Substitutions in a minibinder against an HDOD domain protein

The surface covered by the binder lay on an HDOD domain-containing protein from Gammaproteobacteria. It was mostly helical, with a few loop residues, and it mixed nonpolar side chains with charged ones, many of them arginines. All structures and outcomes here came from computation, and none was checked by experiment.

Target sequence: MKERARHIFRLLESEVAANRLILPSLPEVALRVRTLTTMDSTTFAELEREIARDAGIAARVMKVANSSLLRRGVPIASLKQAVACLGMNLVRSLVTQLAVLQTMQSAGGNRERLRGFVAGGVHISALCHCLAEPFPHLDAELAALGGLLHDIGKLPLRELLQRQPELSSLERLQFELMLHPHVGAMLLRHWQMSDELVQMARWHESILRETGNPQPDYVDLVIAANLLHYGTQKGRYARYAGIDIPAVGKVANTGHRVNDQNGAQLRVELMQVLVSG

Starting binder, 65 residues: MEYYFLWGNNLAVLKFEDGKIKVEFKDDGYFVKKVLKKFKKKLKKAKNKKEVDAVLDEIAEYLRD

Here is the predicted structure of the unmutated complex.
Amino acid sequence: MKERARHIFRLLESEVAANRLILPSLPEVALRVRTLTTMDSTTFAELEREIARDAGIAARVMKVANSSLLRRGVPIASLKQAVACLGMNLVRSLVTQLAVLQTMQSAGGNRERLRGFVAGGVHISALCHCLAEPFPHLDAELAALGGLLHDIGKLPLRELLQRQPELSSLERLQFELMLHPHVGAMLLRHWQMSDELVQMARWHESILRETGNPQPDYVDLVIAANLLHYGTQKGRYARYAGIDIPAVGKVANTGHRVNDQNGAQLRVELMQVLVSG
Amino acid sequence: MEYYFLWGNNLAVLKFEDGKIKVEFKDDGYFVKKVLKKFKKKLKKAKNKKEVDAVLDEIAEYLRD
Repeated sequence: MKERARHIFRLLESEVAANRLILPSLPEVALRVRTLTTMDSTTFAELEREIARDAGIAARVMKVANSSLLRRGVPIASLKQAVACLGMNLVRSLVTQLAVLQTMQSAGGNRERLRGFVAGGVHISALCHCLAEPFPHLDAELAALGGLLHDIGKLPLRELLQRQPELSSLERLQFELMLHPHVGAMLLRHWQMSDELVQMARWHESILRETGNPQPDYVDLVIAANLLHYGTQKGRYARYAGIDIPAVGKVANTGHRVNDQNGAQLRVELMQVLVSG
Repeated sequence: MEYYFLWGNNLAVLKFEDGKIKVEFKDDGYFVKKVLKKFKKKLKKAKNKKEVDAVLDEIAEYLRD
């Protein structure tokens, strides 16, 4: 089992080192994420250029901007108006996440499986954003992006594991669960993503980690978001039912804000509009 | 035939021989035991590789996100 896991990881490591990936869209995703996240937050012109490169992005941003904006009542007619209403940071985050999602969806392969993965990532992204908001030391938009990307190692793993005919479905799931944090961290590090994104991918399955700090870090956010998304009734987190999870404890005073805040639900709805289509 | 159920640090080996599944627990992992107990009847009814694989698929779906 562990010897086979090490072999699988070395195969993927070789694919990354040679720029040969099972899902060719992954290097493109990395480039788009780096472009959008390395911009200065104040430059509308750079954001507009990135949006103009893909007509579908512009249309979906406008669709998102016009959904659930009941307080205005007037349709938003331009990207500049969308930024004025929603703020530069939110629009940039939505564009970044849309670019990631559209690039992943264009990769080919099993579209139904990919759609399910994307929908889960969107929900966890929204939860990470909401969990980050009360903490001034955390950037909520970076948390959202990290939530979206934390499971990215699963994509090349699932493709490789399907090509191993001797593995049962249970073994494929176990290799995926064991390896995806390491693969995700390796991919994000190879593409020179920020350390915060790399750490969220690497450690989000270290559920019982202790940092010694009562304030959450980005890894704590994605751990808590995963537990909120999947629950502990069944699946991979069922063994944590009734156990005090340090990451969850750190965000506990924000739990009633997440449950009671229109912002959390609105962000989930906006992200769901982004994946429709 | 041998199938491995590794979850965290806990391991069980499922051996299919002579039309029967035998489960060998390699440690005291209560969660692995709990999951395999949930599917015990289906595992005992499996008489060939196809039926064993079907039960393993159900276990995978039970554990999947």

On the target, the site took in M1, K2 and R4 at the N-terminus, the arginines R113 and R158, a stretch from S168 to M178, and another from Y230 to R239. The starting binder had no reliably modelled position on the target. It served as the initial working design, and each variant was made from, and compared with, the working design of the moment.

W7->D, in the binder's first strand, left predicted binding unchanged. A large aromatic side chain gave way to a small acidic one, but neither version could be placed on the target with confidence, so there were no dependable contacts to compare. The substitution was not kept.

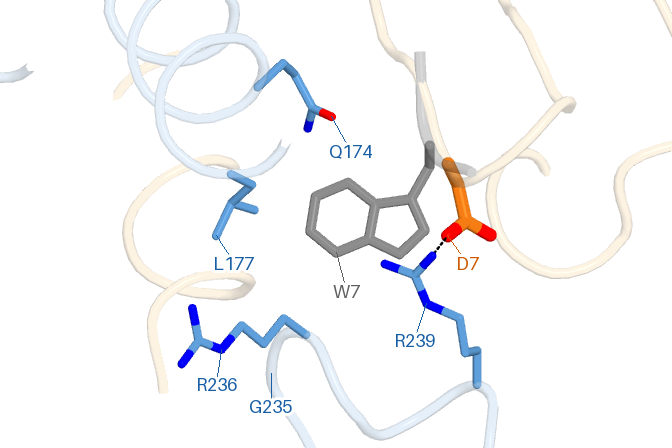
W7->D near target Q174, L177, R236 and R239, with the old side chain in gray, the new one in orange and the target's residues in blue. Each close-up shows one of several predicted models, with close polar atoms joined by dashes; the text goes by what most predictions agree on, which may be fewer bonds.

Y3->E, in the same strand, reduced predicted binding. The placement was uncertain both before and after, so contacts could not explain the loss. Y3 stayed.

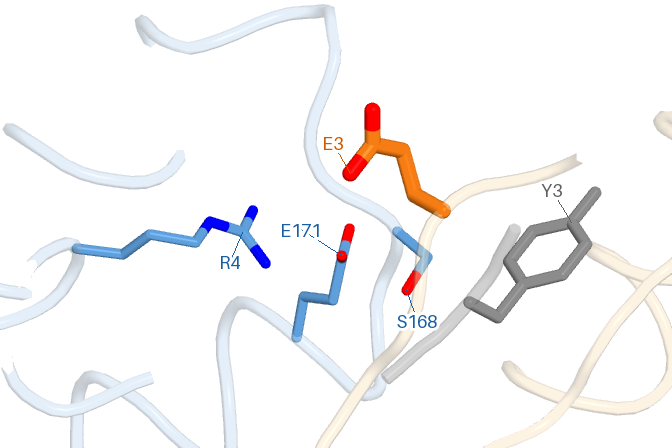
Y3->E with target R4, S168 and E171.

The variant combining F5->A in the first strand with D65->E at the binder's C-terminus was predicted to bind worse. It removed an aromatic ring and lengthened an acidic side chain, again without a settled binding position. Neither substitution could be blamed individually, and both were dropped.

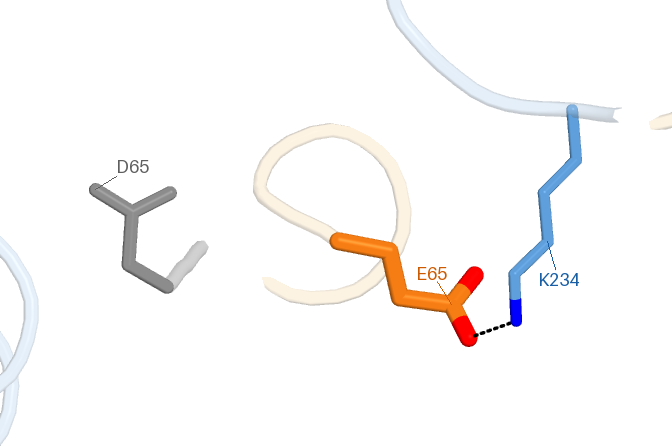
D65->E near target K234, with the old binder laid onto the new pose.

K37->N, in the binder's first helix, together with D65->N made no appreciable difference to predicted binding. Replacing a positive and a negative side chain with neutral amides still left the binder without a well-defined place on the target. The starting sequence remained the working design.

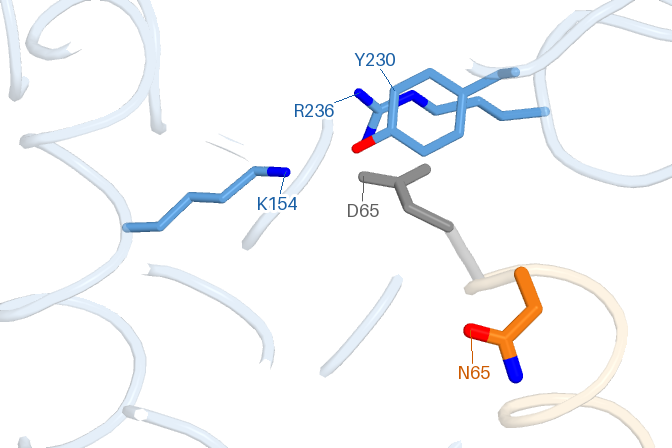
D65->N with target K154, Y230 and R236.

L6->F in the first strand, paired with D65->N, brought a predicted gain, and the binder now took up a definite position. Its F6 lay against target M1, Q174, F175 and M178, while the backbone at that position hydrogen-bonded to Q174. At the other end of the binder, N65 rested on target K234. Methionines and a phenylalanine make a good setting for an aromatic ring, which offers a broader nonpolar face than leucine. Since D65->N had not helped in the preceding variant, F6 seemed the likelier cause. Both substitutions entered the working design.

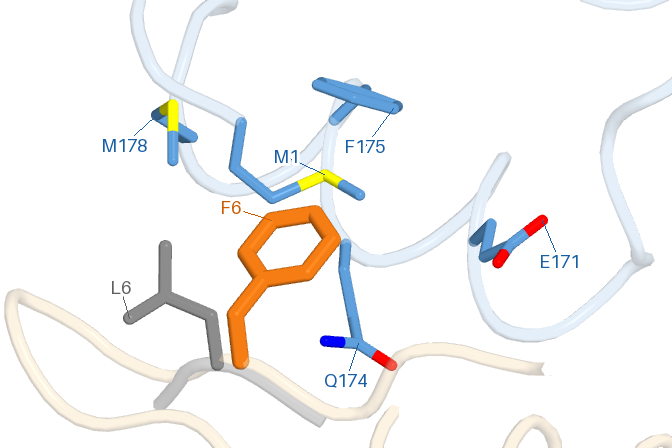
L6->F among target M1, E171, Q174, F175 and M178.

The reversal F6->L, made alone, was computed to be unfavorable. With the ring's contacts to target M1, Q174, F175 and M178 gone, the binder could no longer be positioned reliably, although N65 was still present. This isolated the contribution of F6 and suggested that leucine, though also hydrophobic, covered the patch too poorly. F6 was retained.

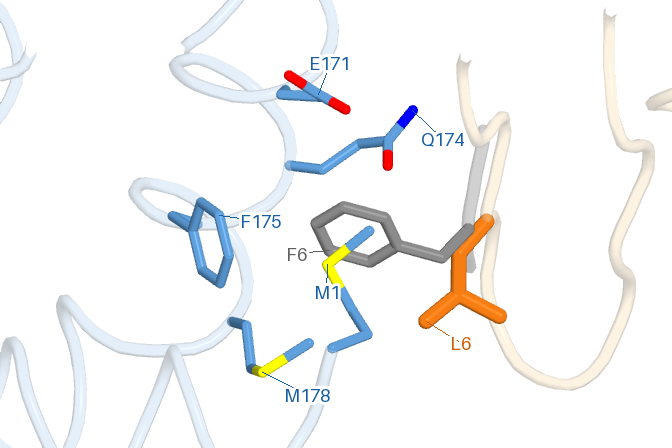
F6->L with target M1, E171, Q174, F175 and M178.

With D53->E in the binder's second helix, predicted binding improved. Neither the aspartate nor the glutamate made lasting contact with the target, and the new contact appeared elsewhere, between binder N65 and target Y230. Glutamate generally suits a helix better than aspartate, so the effect may have come through the binder's own structure, but the contacts gave no direct explanation. E53 was carried forward.

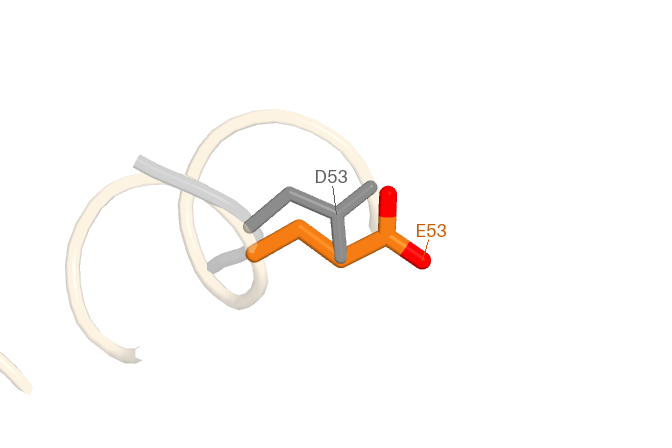
D53->E, with no target residue close enough to be drawn.

N9->G in a binder loop and E61->R in the second helix together produced a predicted loss. N9 had hydrogen-bonded to target K2, and E61 had formed a salt bridge with target R113, whereas neither replacement held a steady contact. An arginine at 61 also brought positive charge to a position that had faced a positive partner.

The rest of the interface adjusted. Binder Y4 gained a backbone hydrogen bond to target Q174, W7 came against that same residue, and binder L63 formed a backbone-to-backbone hydrogen bond with target R236. Binder Y62 left target G235, and binder R64 was no longer close to the like charge of R113. These changes apparently did not make up for the lost polar pairings, though the cost could not be divided between the substitutions. Neither was kept.

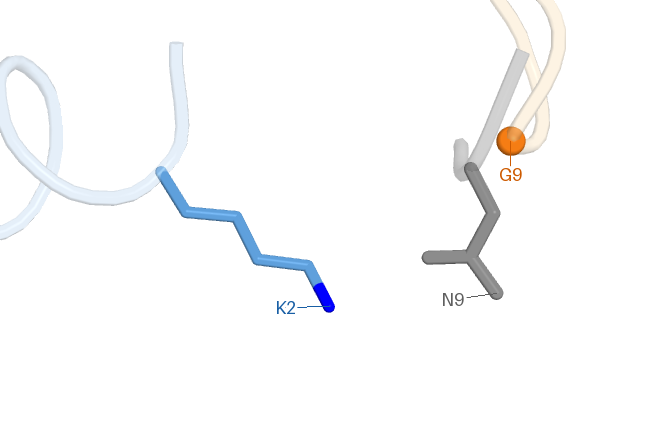
N9->G beside target K2.

A variant carrying W7->D and, in the second helix, D57->E was predicted to bind more tightly. W7 had lain against target L177 and R236, and D7 instead formed a salt bridge with target R239. At binder position 57, a hydrogen bond to target S169 dwindled to a glancing contact, while binder L11 newly met target M1. The salt bridge was a plausible source of the gain, but the pair was not separated. W7->D had made no difference in the starting binder, perhaps because a charge pair only helps once the rest of the interface holds the partners together. Both substitutions were adopted.

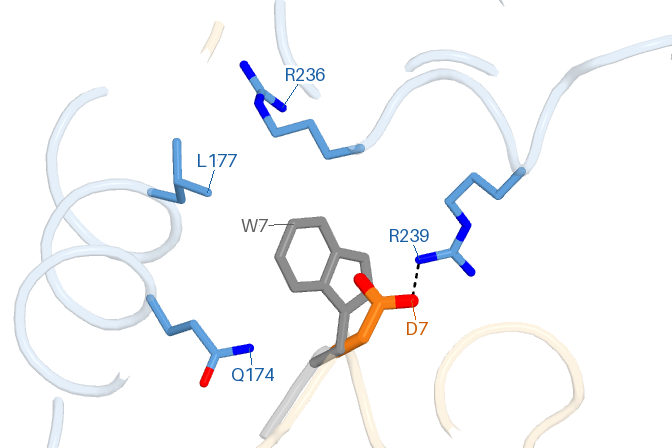
W7->D with target Q174, L177, R236 and R239.

F6->L combined with N65->D caused a large predicted loss. This time the binder kept a defined position, and L6 preserved the backbone hydrogen bond to target Q174 and the contacts with M1 and M178. It lost the packing against Q174 and F175 that the ring had supplied. D65 only grazed target Y230, where N65 had rested more fully. Nearby, binder Y62 and L63 came away from target G235 and R236, respectively, although binder A60 gained contact with target S169. The result agreed with the earlier cost of leucine at position 6, but N65->D may have added to it. The working design stayed as it was.

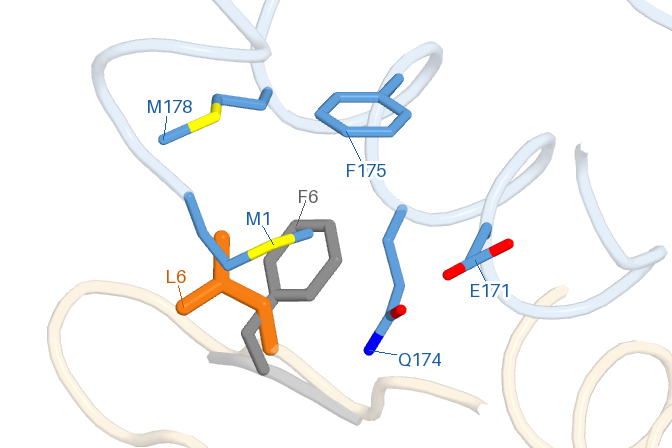
F6->L beside target M1, E171, Q174, F175 and M178.

Predicted binding improved with N10->E in the binder's second strand and N48->T in a loop. N10 had made no persistent contact, while E10 formed a salt bridge with target R239, the arginine already paired with binder D7. Position 48 had no steady contact as either residue. Added negative charge beside R239 was the more obvious explanation, though an indirect effect of T48 could not be excluded. Both joined the working design.

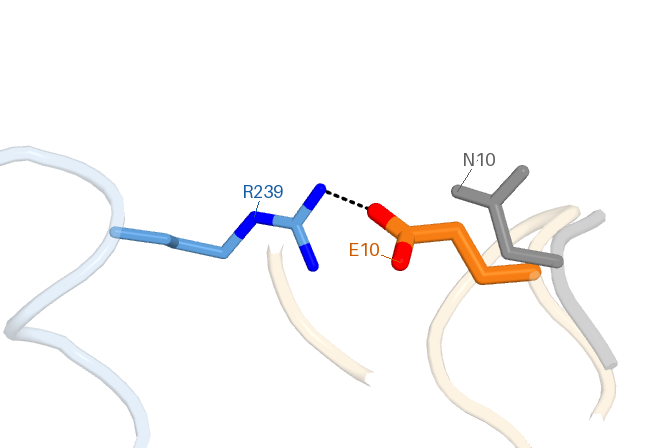
N10->E next to target R239.

E57->W and Y62->F, both in the second helix, gave a variant predicted to bind more weakly. W57 kept the glutamate's contact with target S169 and extended it to L170. Y62 had lain along target K234 and G235, but F62, lacking the hydroxyl, only brushed G235. The weakened contact with this target loop may have outweighed the extra nonpolar contact, or the tryptophan may have carried a cost of its own. Both substitutions were discarded.

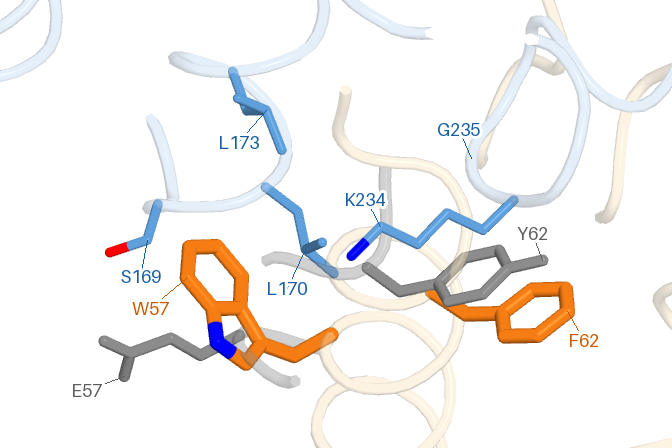
E57->W and Y62->F with target S169, L170, L173, K234 and G235.

F6->K reduced predicted binding sharply. Of the ring's partners on the target, lysine retained only M1, losing Q174, F175 and M178 along with the backbone hydrogen bond. The binder shifted, and its Y4 lost contact with target M1 and E171, including a backbone hydrogen bond to E171. A flexible, charged side chain was evidently a poor match for this largely nonpolar patch. Together with the leucine results, this suggested that the ring helped seat the whole strand. F6 remained.

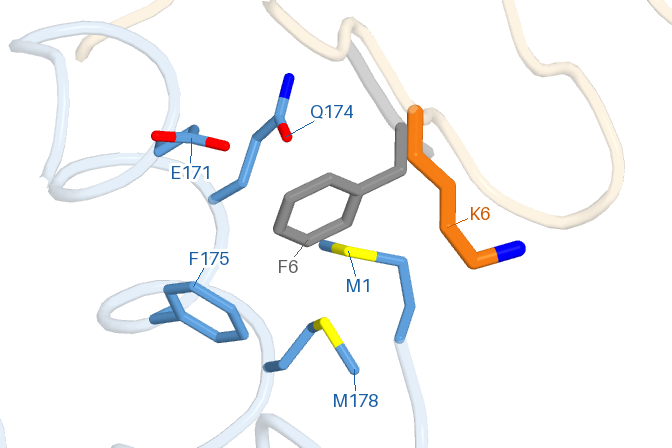
F6->K with target M1, E171, Q174, F175 and M178.

F31->D, in the first helix, was computed to be strongly unfavorable. F31 had rested against target R236 and R239, and with aspartate the binder had no dependable placement. An acid might seem a natural partner for arginines, but they also offer flat guanidinium groups and long aliphatic stems for a ring to lie against. The short aspartate probably could not replace that surface, and it may also have disturbed the binder's fold. F31 was kept.

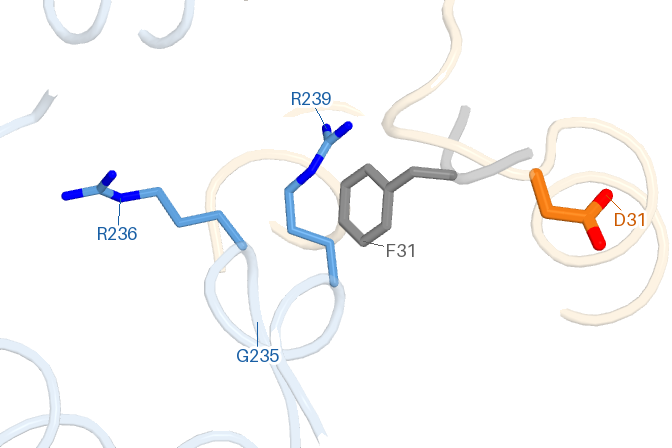
F31->D near target G235, R236 and R239, with the variant laid onto the earlier design's pose.

L56->R with Y62->R, both in the second helix, led to a large predicted loss. L56 had made a hydrophobic contact with target L170, and Y62 had covered target K234 and G235. After the substitutions, the binding position became uncertain. In the previous arrangement, one arginine would have faced a leucine and the other a lysine of like charge, so either could have been responsible. Neither was carried forward.

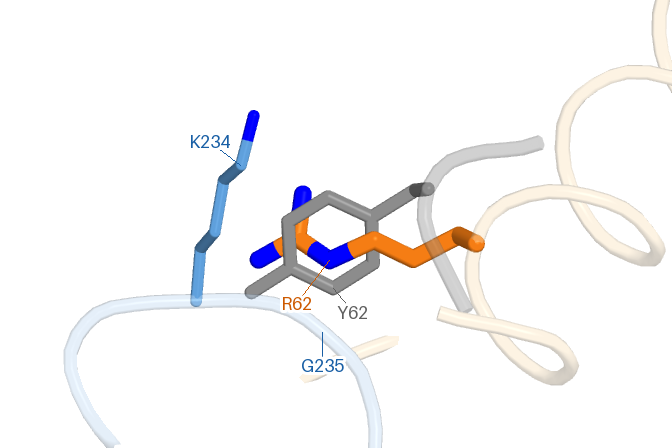
Y62->R near target K234 and G235, with the variant laid onto the earlier design's pose.

The best design overall was the working design reached with N10->E and N48->T. It carried L6->F, W7->D, N10->E, N48->T, D53->E, D57->E and D65->N. It was predicted to bind far better than the starting binder, and its interface was modelled with confidence.

Final binder: MEYYFFDGNELAVLKFEDGKIKVEFKDDGYFVKKVLKKFKKKLKKAKTKKEVEAVLEEIAEYLRN

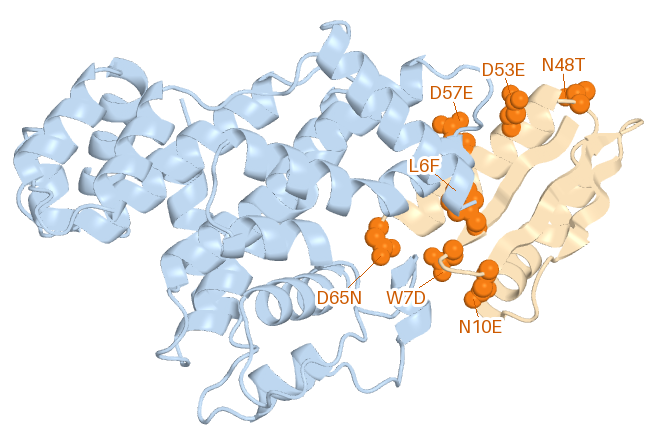
The whole final complex, with the target in pale blue, the binder in pale orange and the side chains that differ from the start as orange spheres.

For this target, the predictions favored a binder strand anchored by an aromatic ring at position 6, set against target M1, Q174, F175 and M178. Backbone hydrogen bonds from binder Y4 to target E171 and from F6 to Q174 accompanied it, with binder Y3 on target S168. They also favored phenylalanine at binder position 31, against target R236 and R239. These two rings had the clearest support, because each was replaced on its own.

Around them, the favored design covered target L170 with nonpolar side chains at binder positions 5, 56, 59 and 60, and met the target's K234 to R236 segment with Y62, L63 and N65. It placed acids at binder positions 7 and 10 for target R239 and at 61 for target R113, although the evidence for these came from paired substitutions. Binder R64 remained close to the like charges of target R113 and R158, and no variant tested an alternative.

The predictions argued against leucine or lysine at binder position 6 and against aspartate at 31, despite the neighboring arginines. Less directly, they disfavored arginine at 56, 61 and 62 and the loss of the tyrosine hydroxyl at 62. Overall, they favored acidic side chains that could reach the target's arginines while leaving the aromatic and hydrophobic contacts intact.